# Reviewing an antibody Fv against a Lichenibacterium DUF6894 protein

The target is a DUF6894 domain-containing protein from Lichenibacterium, and the sequence used may be a single domain of it.

Target sequence: MLFFFDTDDGEHRVADSSGTELPNETEAVEEAVSLLRDLSHAGVAPGAARAFAVRVRGPGGEDLYAATLQLRIERLG

The site combines a helical face, neighbouring strands and a long loop, and it mixes charged, polar and hydrophobic side chains. The binder is an antibody Fv, numbered sequentially along each chain.

Starting heavy (VH) and light (VL) chains: VH: EVQLLESGGGLVQPGGSLRLTCATSGFILRRFGLSWVRQAPGKGLEWVSSYGGRSGNTYYADSVKGRFTISRDNSKSTLSLHMNSLRAEDSALYFCAKGDPLPGGPSPLFSWGQGTLVTVSS VL: DIQMTQSPSTLSASVGDRVTITCRASQSIGYDLAWYQQKPGKAPKLLIYTADKLDSGVPSRFSGSGSGTEFTLTISSLQPDDFATYYCQHNLGYPITFGQGTKVEIK

This is the structural model for those sequences.
């Protein structure tokens, strides 16, 4: 099945025009989570927060899932 | 912060070889598409080669196929362009540019290095 | 291969002018179009991606529009910092190609 992974790293929102062949929706969700972790390596400044998102679309371009991650670095003390 | 730093340019004779290196930081190299784009003096931008981030596929402009090889070393966070059989028309400023971690195809080039100059002359 | 053709090749304008640059693709590229600004001796800088999305930190006087084969970059009120060469580029698929560039000069 062809799945599309739109990304938002807090600075850029990029639609996926090419897509990726994966066996099923479970694999697509796992890919989205893996992609989300990779996006988060951009990091965030101390005392700030940054949101990362991946939207998974199916073969017809239909929205299937949204995965999000909030990264926050807070000073303690 | 994303940083891209090209090196390895210089003066070379026609038929010679060079290896350009792009040192990267601020992102996971293996997940992002990376490209070489060149600009001859006084000319426009010309795409040369790309390394697909997640796919690992390599792509080349027709003008360089069979002569240039793009490679990626994730452990050293470097992208390389091995250039063989160099010609005068390969003389240019060579930029390394970073795309987005799209799984299958090219993306906009969000970040660019400052370039390394290659001069091919007798 | 998809050819990208920009017009005009050079344009002269004054500070405060509205400037429009056109980019035409030889076949439909949907919205997969980016615009770059380049000043002499500098690397290109992304301005607009996906035809109409401003890159982070790009002033709002820049805008993009179009889809399919016809695209425009507009500067609503030209500033001194905007005198540069502008390139369009498609990212529908490989090979990636750029337009030939549009140099915006002081009148």
């Amino acid at each position: 099945m062809l799945f599309f992974f739109d990304t938002d790293d807090g600075e850029h929102r990029v639609a996926d025009s090419s897509g990726t062949e994966l066996p099923n929706e479970t694999e697509a969700v796992e890919e989205a989570v893996s992609l989300l972790r990779d996006l988060s390596h951009a990091g965030v400044a101390p005392g700030a927060a940054r949101a990362f998102a991946v939207r998974v679309r199916g073969p017809g371009g239909e929205d299937l899932y949204a995965a999000t991650l909030q990264l926050r670095i807070e000073r303690l003390g | 912060e994303v940083q891209l730093l090209e090196s390895g340019g210089g003066l070379v004779q026609p038929g010679g070889s060079l290896r350009l290196t792009c040192a990267t930081s601020g992102f996971i190299l293996r997940r992002f598409g990376l490209s070489w784009v060149r600009q001859a003096p006084g000319k426009g931008l010309e795409w040369v080669s790309s390394y697909g981030g997640r796919s690992g596929n390599t792509y080349y402009a027709d003008s360089v196929k069979g002569r240039f090889t793009i490679s990626r070393d994730n452990s050293k966070s470097t992208l390389s362009l091995h250039m063989n059989s160099l010609r005068a028309e390969d003389s240019a400023l060579y930029f390394c540019a970073k795309g987005d971690p799209l799984p299958g195809g090219p993306s906009p080039l969000f970040s660019w290095g400052q370039g390394t100059l290659v001069t091919v002359s007798s | 291969d998809i050819q990208m053709t920009q017009s005009p090749s050079t344009l002269s304008a004054s500070v405060g002018d509205r400037v429009t640059i056109t980019c035409r693709a030889s076949q439909s590229i949907g919205y997969d179009l980016a615009w770059y600004q380049q000043k002499p001796g500098k690397a290109p800088k992304l301005l607009i991606y996906t035809a109409d999305k401003l890159d982070s930190g790009v002033p709002s006087r820049f805008s993009g529009s179009g889809s399919g084969t016809e695209f425009t970059l507009t500067i609503s009120s030209l500033q001194p910092d905007d005198f540069a060469t502008y390139y369009c580029q498609h990212n529908l698929g490989y090979p990636i190609t750029f337009g030939q560039g549009t140099k915006v000069e002081i009148k």

Every structure and binding effect described here is computed, and none is measured. Each design is built on, and compared with, the incumbent, meaning the best design so far. The first incumbent is the starting Fv, which has no reliable placement on the target.

## The CDR3 loops and light CDR2

The first design makes the substitution heavy Phe110Ile in CDR3, where the phenylalanine has no assignable contacts. The change is predicted to impair binding. The complex remains uncertain, so there is no structural account of why a branched side chain does worse than the ring.

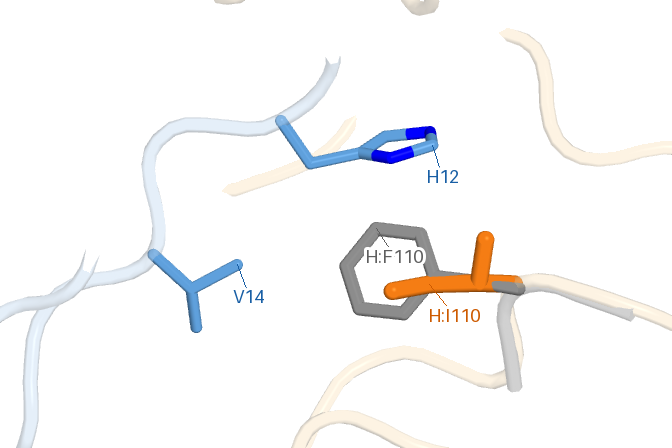
Heavy Phe110Ile, with the old side chain in gray, the new one in orange and target His12 and Val14 in blue. Here and below, any dashes link polar atoms that lie close in one sampled model; the description keeps to bonds found in a majority of the models.

Heavy Gly105Phe puts a large ring in the same loop, at a glycine with no known partner. Predicted affinity is lower, and the Fv still finds no dependable position. The loop may need the small size or backbone freedom of glycine.

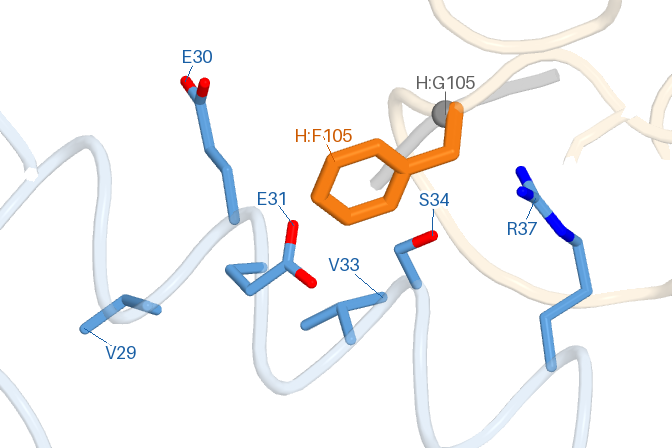
Heavy Gly105Phe near target Glu30, Val33, Ser34 and Arg37, with the old binder laid onto the new pose.

In light CDR3, Leu92Asn replaces a leucine whose contacts are likewise undefined. The substitution is predicted to be harmless, with no real gain, and the incumbent stays. The asparagine only grazes target Ser17, probably too lightly for its polarity to matter.

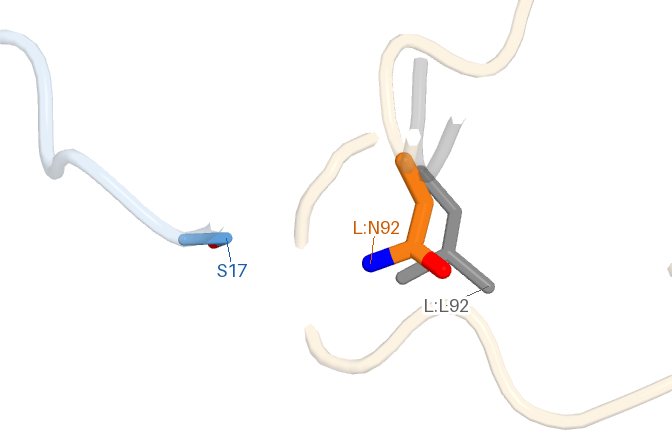
Light Leu92Asn beside target Ser17.

Heavy Gly104Pro alters another CDR3 glycine without established contacts. This design comes out behind in the prediction, and its placement is unresolved. Proline restricts the backbone and here follows another proline, so it may stiffen the loop into an unsuitable shape.

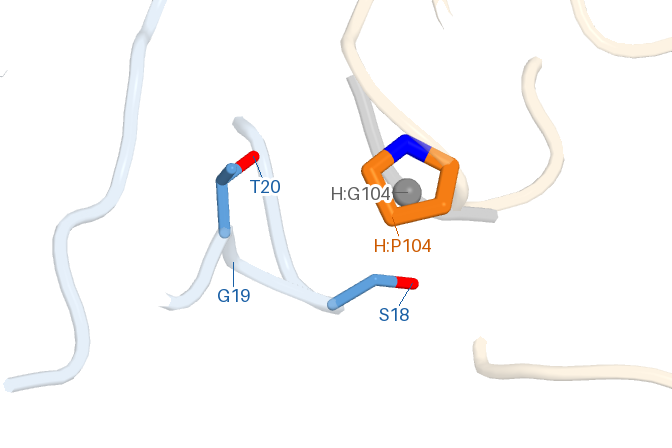
Heavy Gly104Pro with target Ser18, Gly19 and Thr20.

The next design pairs heavy Phe110Tyr with light Asp55Ser in CDR2, both at positions with no defined partners yet. Together they are predicted to be harmful. No trustworthy complex emerges, and the cost of adding the hydroxyl cannot be separated from that of removing the charge.

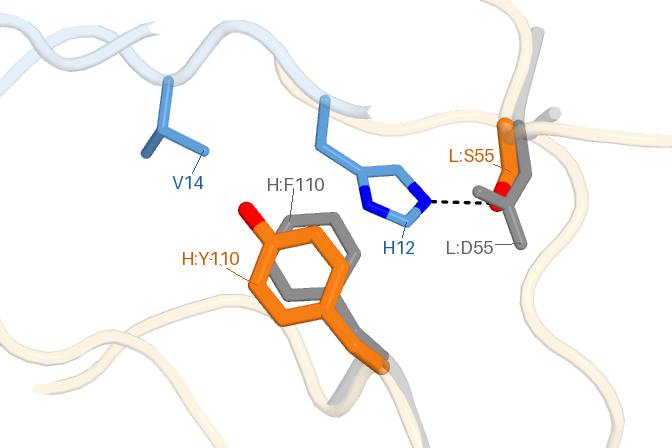
Heavy Phe110Tyr and light Asp55Ser with target His12 and Val14.

Heavy Pro103Glu exchanges a CDR3 proline, also without assignable contacts, for a flexible acid. Predicted affinity falls, and the binding arrangement stays unclear. Losing the proline's rigidity or bringing negative charge to an acidic target could each be responsible.

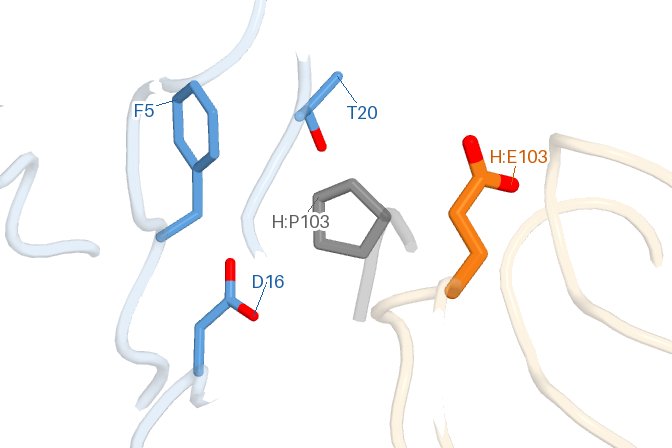
Heavy Pro103Glu with target Phe5, Asp16 and Thr20.

Heavy Asp100Ala removes an acid from the same loop, again with no earlier contacts to go on. It is predicted to improve binding and becomes the incumbent. The Fv now has a defined position, with the alanine resting against target Val14. A methyl group probably suits that hydrophobic neighbour better than a carboxylate, which is costly to take out of water.

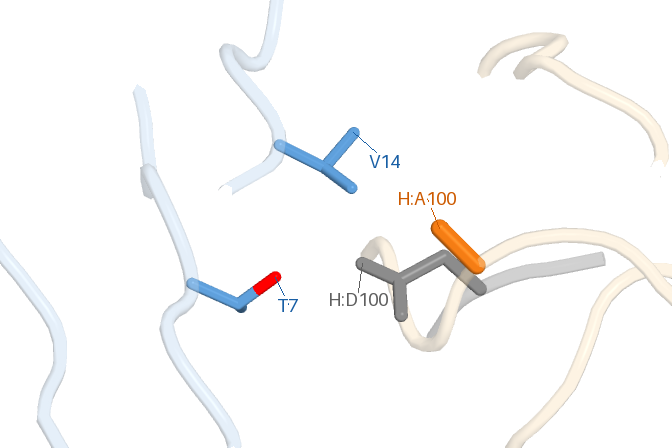
Heavy Asp100Ala with target Thr7 and Val14.

## Light CDR2, CDR1 of the heavy chain and their surroundings

Light Lys53Arg changes a CDR2 lysine that only brushes target Arg13. The design comes out ahead in the prediction and is carried forward. The arginine lies against Arg13 and hydrogen-bonds to its backbone, although this brings like charges close together.

Elsewhere, heavy Pro101 gains packing on target Thr7, while heavy Pro103 leaves target Phe5. The hydrogen bonds from heavy Arg54 to target Ser34 and from light Asp32 to target Ser17 also go. These mixed changes do not clearly explain the gain.

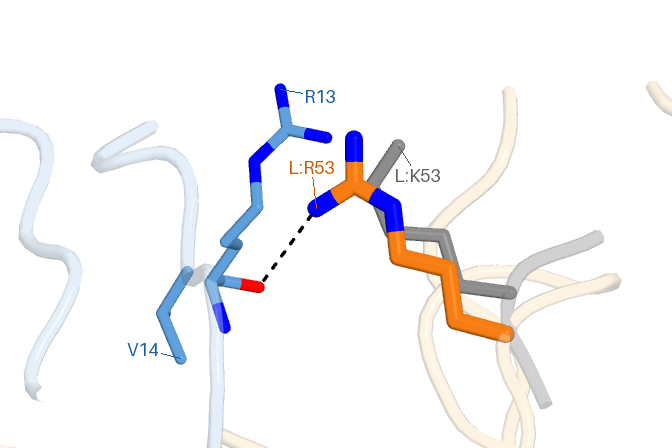
Light Lys53Arg with target Arg13 and Val14.

Heavy Phe32Tyr adds a hydroxyl to a CDR1 ring that just reaches target Leu39. The substitution is predicted to be helpful and joins the incumbent. The tyrosine packs against Leu39 and hydrogen-bonds to target Asp9, so it probably suits a spot where a hydrophobic residue and an acid sit together.

Heavy Leu102 now meets target Thr7 in place of heavy Pro101, and heavy Pro103 and Arg54 recover their contacts with target Phe5 and Ser34. Light Tyr49 loses a hydrogen bond to the backbone of target Arg13.

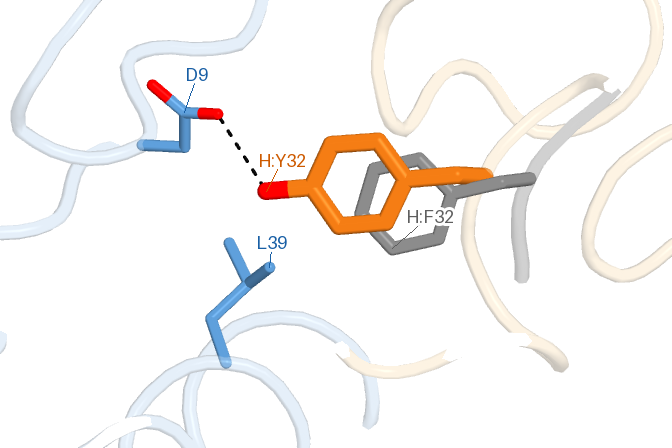
Heavy Phe32Tyr with target Asp9 and Leu39.

Light Tyr94Leu replaces a CDR3 tyrosine that makes no consistent contact with the target. Predicted affinity is much lower. The leucine makes none either, and although light Tyr49 regains its backbone bond, heavy Tyr32 loses both target Asp9 and Leu39. The effect appears indirect, perhaps because the tyrosine supports the binding loops or the pairing of the chains.

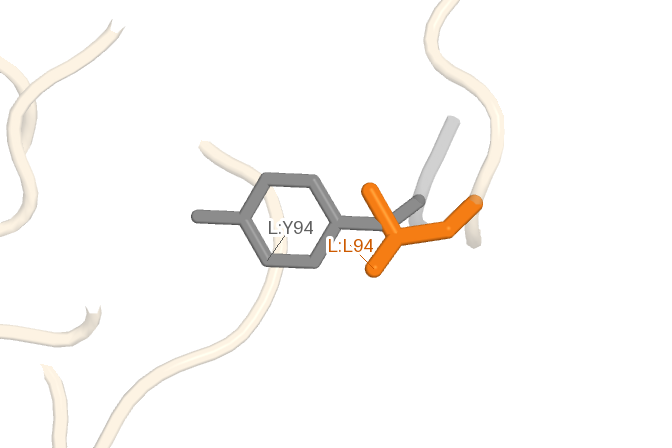
Light Tyr94Leu, with no target residue close enough to be drawn.

Heavy Phe110Val shrinks a ring that, in the current incumbent, packs against target His12 and Val14. This is predicted to impair binding severely. Valine keeps His12 but misses Val14. Heavy Tyr32 also loses its partners, and heavy Pro101 displaces Leu102 as the contact for target Thr7. With the earlier isoleucine result, this suggests that branched aliphatic side chains cannot stand in for the ring's breadth and reach.

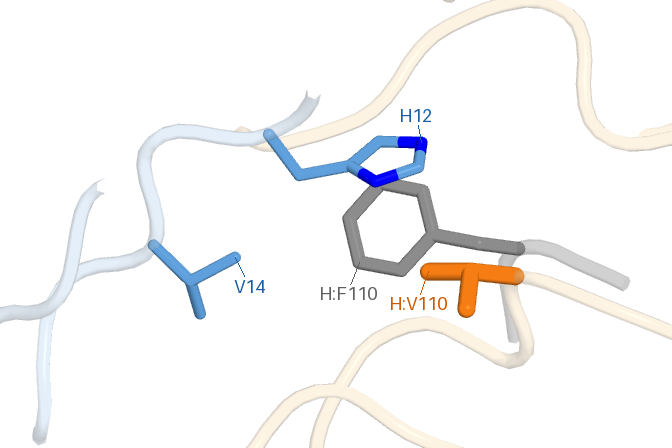
Heavy Phe110Val with target His12 and Val14.

Heavy Arg31Lys keeps a positive charge in CDR1. The arginine forms salt bridges with target Glu31 and Asp38, hydrogen-bonds to Ser34 and packs along Leu35 and Asp38. The design comes out far behind in the prediction.

Lysine retains only the packing and salt bridge at Asp38. Heavy Arg30 loses its own bridge to that acid and heavy Tyr32 disengages, which new packing on target Leu35 by heavy Arg54 and Pro103 does not offset. Charge alone seems insufficient: the broad guanidinium group can serve several partners along the helix at once.

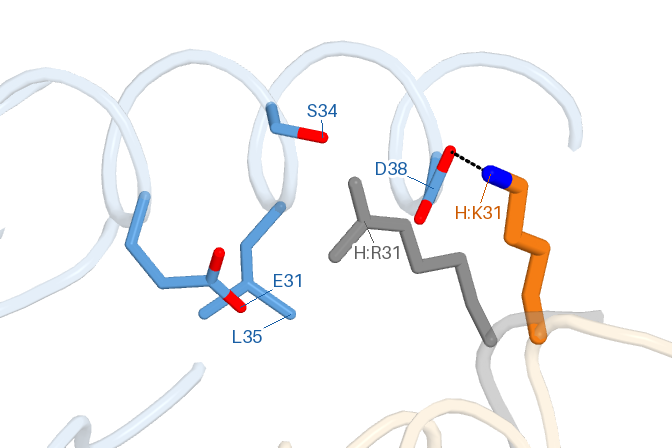
Heavy Arg31Lys with target Glu31, Ser34, Leu35 and Asp38.

## Heavy CDR2, light CDR3 and the helical face

Heavy Gly52Ile in CDR2 comes together with light Asn91Tyr in CDR3, and neither original residue touches the target consistently. Predicted affinity is higher, so both enter the incumbent. The new side chains make no lasting target contact either. They may fill space within the Fv and steady its loops, but the contacts do not explain the gain, and neither substitution can be credited alone.

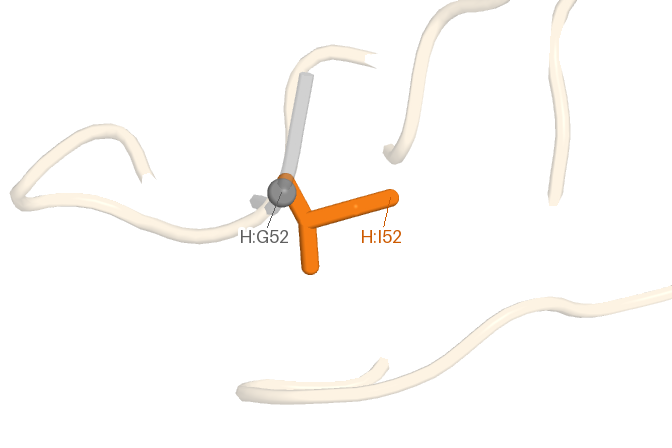
Heavy Gly52Ile, with no target residue close enough to be drawn.

Heavy Arg31Trp puts a large aromatic side chain in place of the arginine that engages target Glu31, Ser34, Leu35 and Asp38. It is predicted to be very harmful. Tryptophan only packs against Asp38. Heavy Arg30 loses its bonds to target Asp38 and His41, and heavy Tyr32 its packing on target Asp9. Heavy Arg54 picks up target Ser34, Leu35 and Asp38 without rescuing the design. Bulk, like charge, is apparently not enough without arginine's polar network.

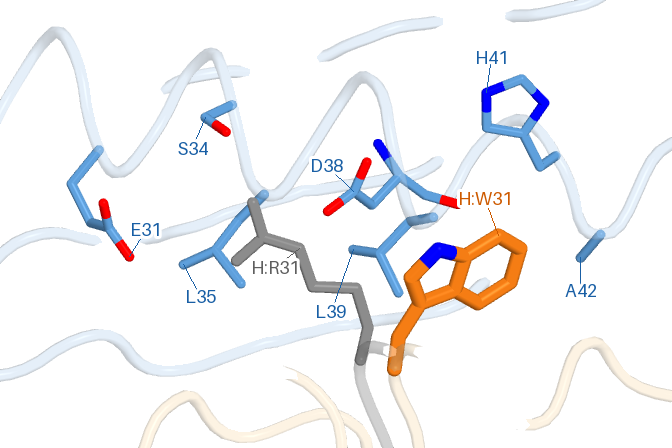
Heavy Arg31Trp with target Glu31, Ser34, Leu35, Asp38 and His41.

## Along the target's long loop

Light Leu92Ile rearranges a side chain that skims target Ser17 and Ser18. Predicted affinity is essentially unchanged, and leucine stays. Isoleucine touches the same serines just as lightly. Given the similar result with asparagine, this looks like a tolerant position at the rim.

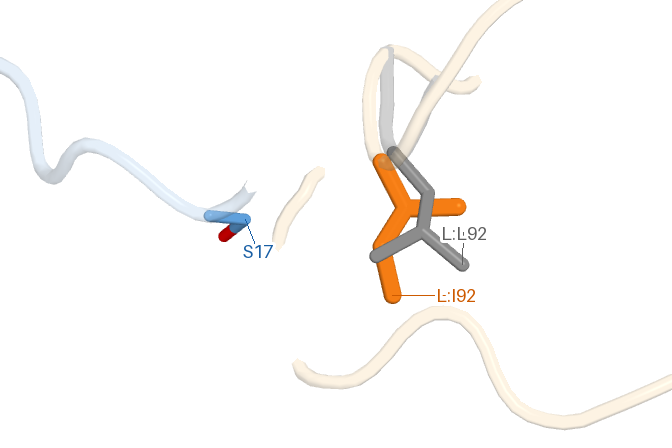
Light Leu92Ile beside target Ser17.

Heavy Leu102Gln makes polar a CDR3 residue that packs against target Thr7 and Asp16. The design falls behind in the prediction. Glutamine keeps Asp16 and hydrogen-bonds to the backbone of target Val14 and Ala15, leaving Thr7 to heavy Pro101. The new bonds probably do little more than replace bonds to water, while the leucine's hydrophobic packing is lost.

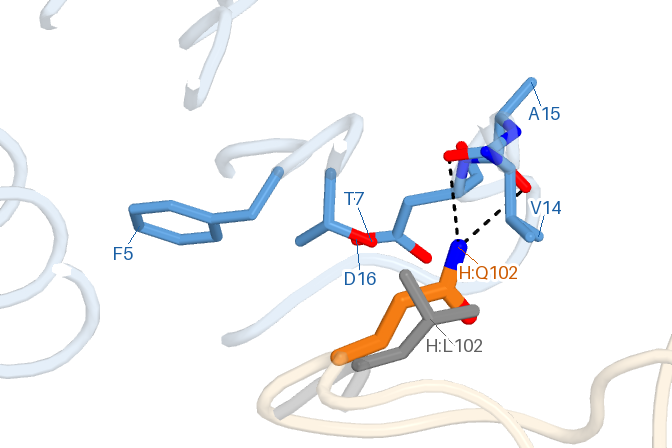
Heavy Leu102Gln with target Thr7, Val14, Ala15 and Asp16.

Heavy Phe110His is combined with light Asp55Ala. The phenylalanine covers target His12 and Val14, and the aspartate hydrogen-bonds to His12. Predicted affinity drops sharply. The new histidine packs only on His12, and the alanine hardly reaches it. Losing the Val14 packing fits the valine result, but the missing hydrogen bond may contribute too.

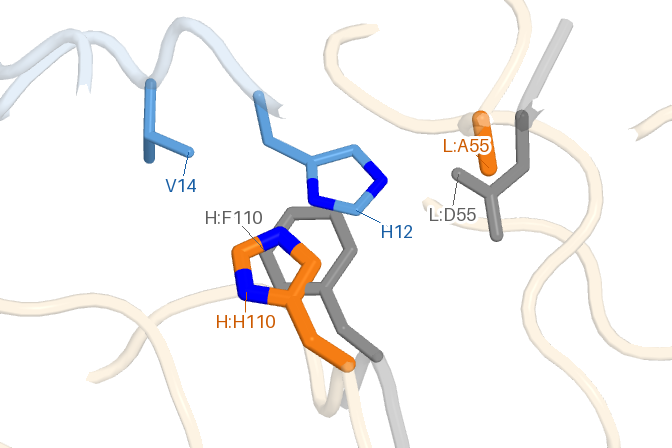
Heavy Phe110His and light Asp55Ala with target His12 and Val14.

Light Arg53Phe replaces the arginine that bonds to the backbone of target Arg13 while sitting near its positive charge. The substitution is predicted to be neutral, and the incumbent is retained. Phenylalanine makes no persistent target contact. Relief of repulsion may balance the lost bond, so that bond alone is a doubtful explanation for arginine's earlier advantage over lysine.

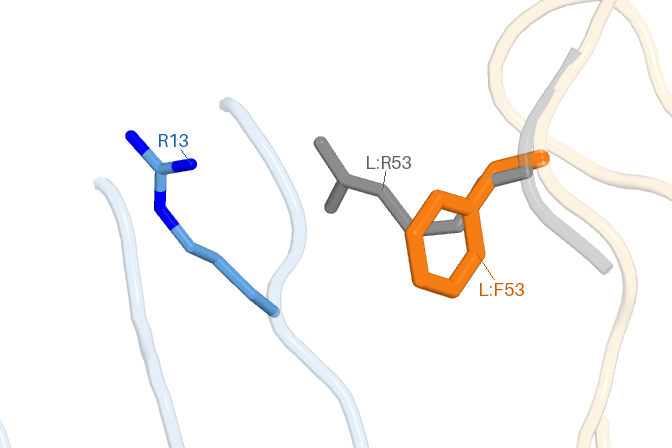
Light Arg53Phe beside target Arg13.

## What the target asks of a binder

The best design carries heavy Phe32Tyr, Gly52Ile and Asp100Ala with light Lys53Arg and Asn91Tyr. It comes out far ahead of the start in the prediction, with a confidently modelled interface.

Final sequences: VH: EVQLLESGGGLVQPGGSLRLTCATSGFILRRYGLSWVRQAPGKGLEWVSSYIGRSGNTYYADSVKGRFTISRDNSKSTLSLHMNSLRAEDSALYFCAKGAPLPGGPSPLFSWGQGTLVTVSS VL: DIQMTQSPSTLSASVGDRVTITCRASQSIGYDLAWYQQKPGKAPKLLIYTADRLDSGVPSRFSGSGSGTEFTLTISSLQPDDFATYYCQHYLGYPITFGQGTKVEIK

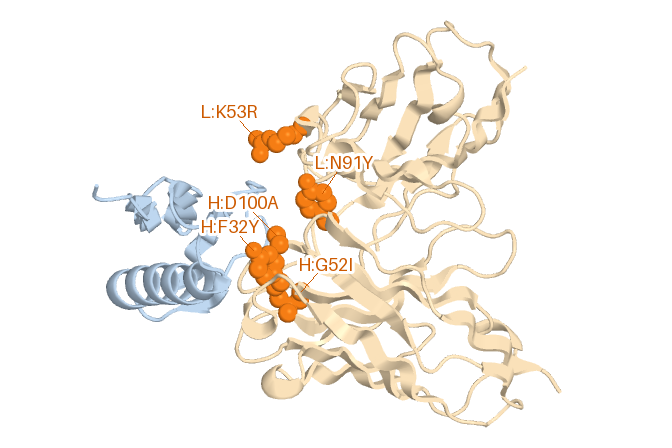
The final complex, with the target in pale blue, the binder in pale orange and the side chains that differ from the start as orange spheres.

On the helix, the predictions favor arginine at heavy 31, spanning target Glu31, Ser34 and Asp38, and tyrosine at heavy 32, joining target Asp9 and Leu39. Beside them, heavy Arg30 engages target Asp38 and His41, and heavy Ile28 rests on His41 and Ala42, though neither was varied.

In heavy CDR3, they favor nonpolar packing: Ala100 on target Val14, Pro101 on Leu39, Leu102 on Thr7 and Asp16, Pro103 on Phe5, and Phe110 across His12 and Val14. The light chain adds Tyr49 and Asp55 at target His12 and Asp32 at target Ser17, although their individual worth is untested. Light 92 accepts leucine, isoleucine or asparagine, and light 53 does about as well with phenylalanine as with arginine.

The predictions disfavor lysine or tryptophan at heavy 31, acids at heavy 100 and 103, glutamine at heavy 102 and branched aliphatic residues at heavy 110. They also favor keeping heavy Gly104, heavy Gly105 and light Tyr94, which may shape the binding surface without gripping the target themselves.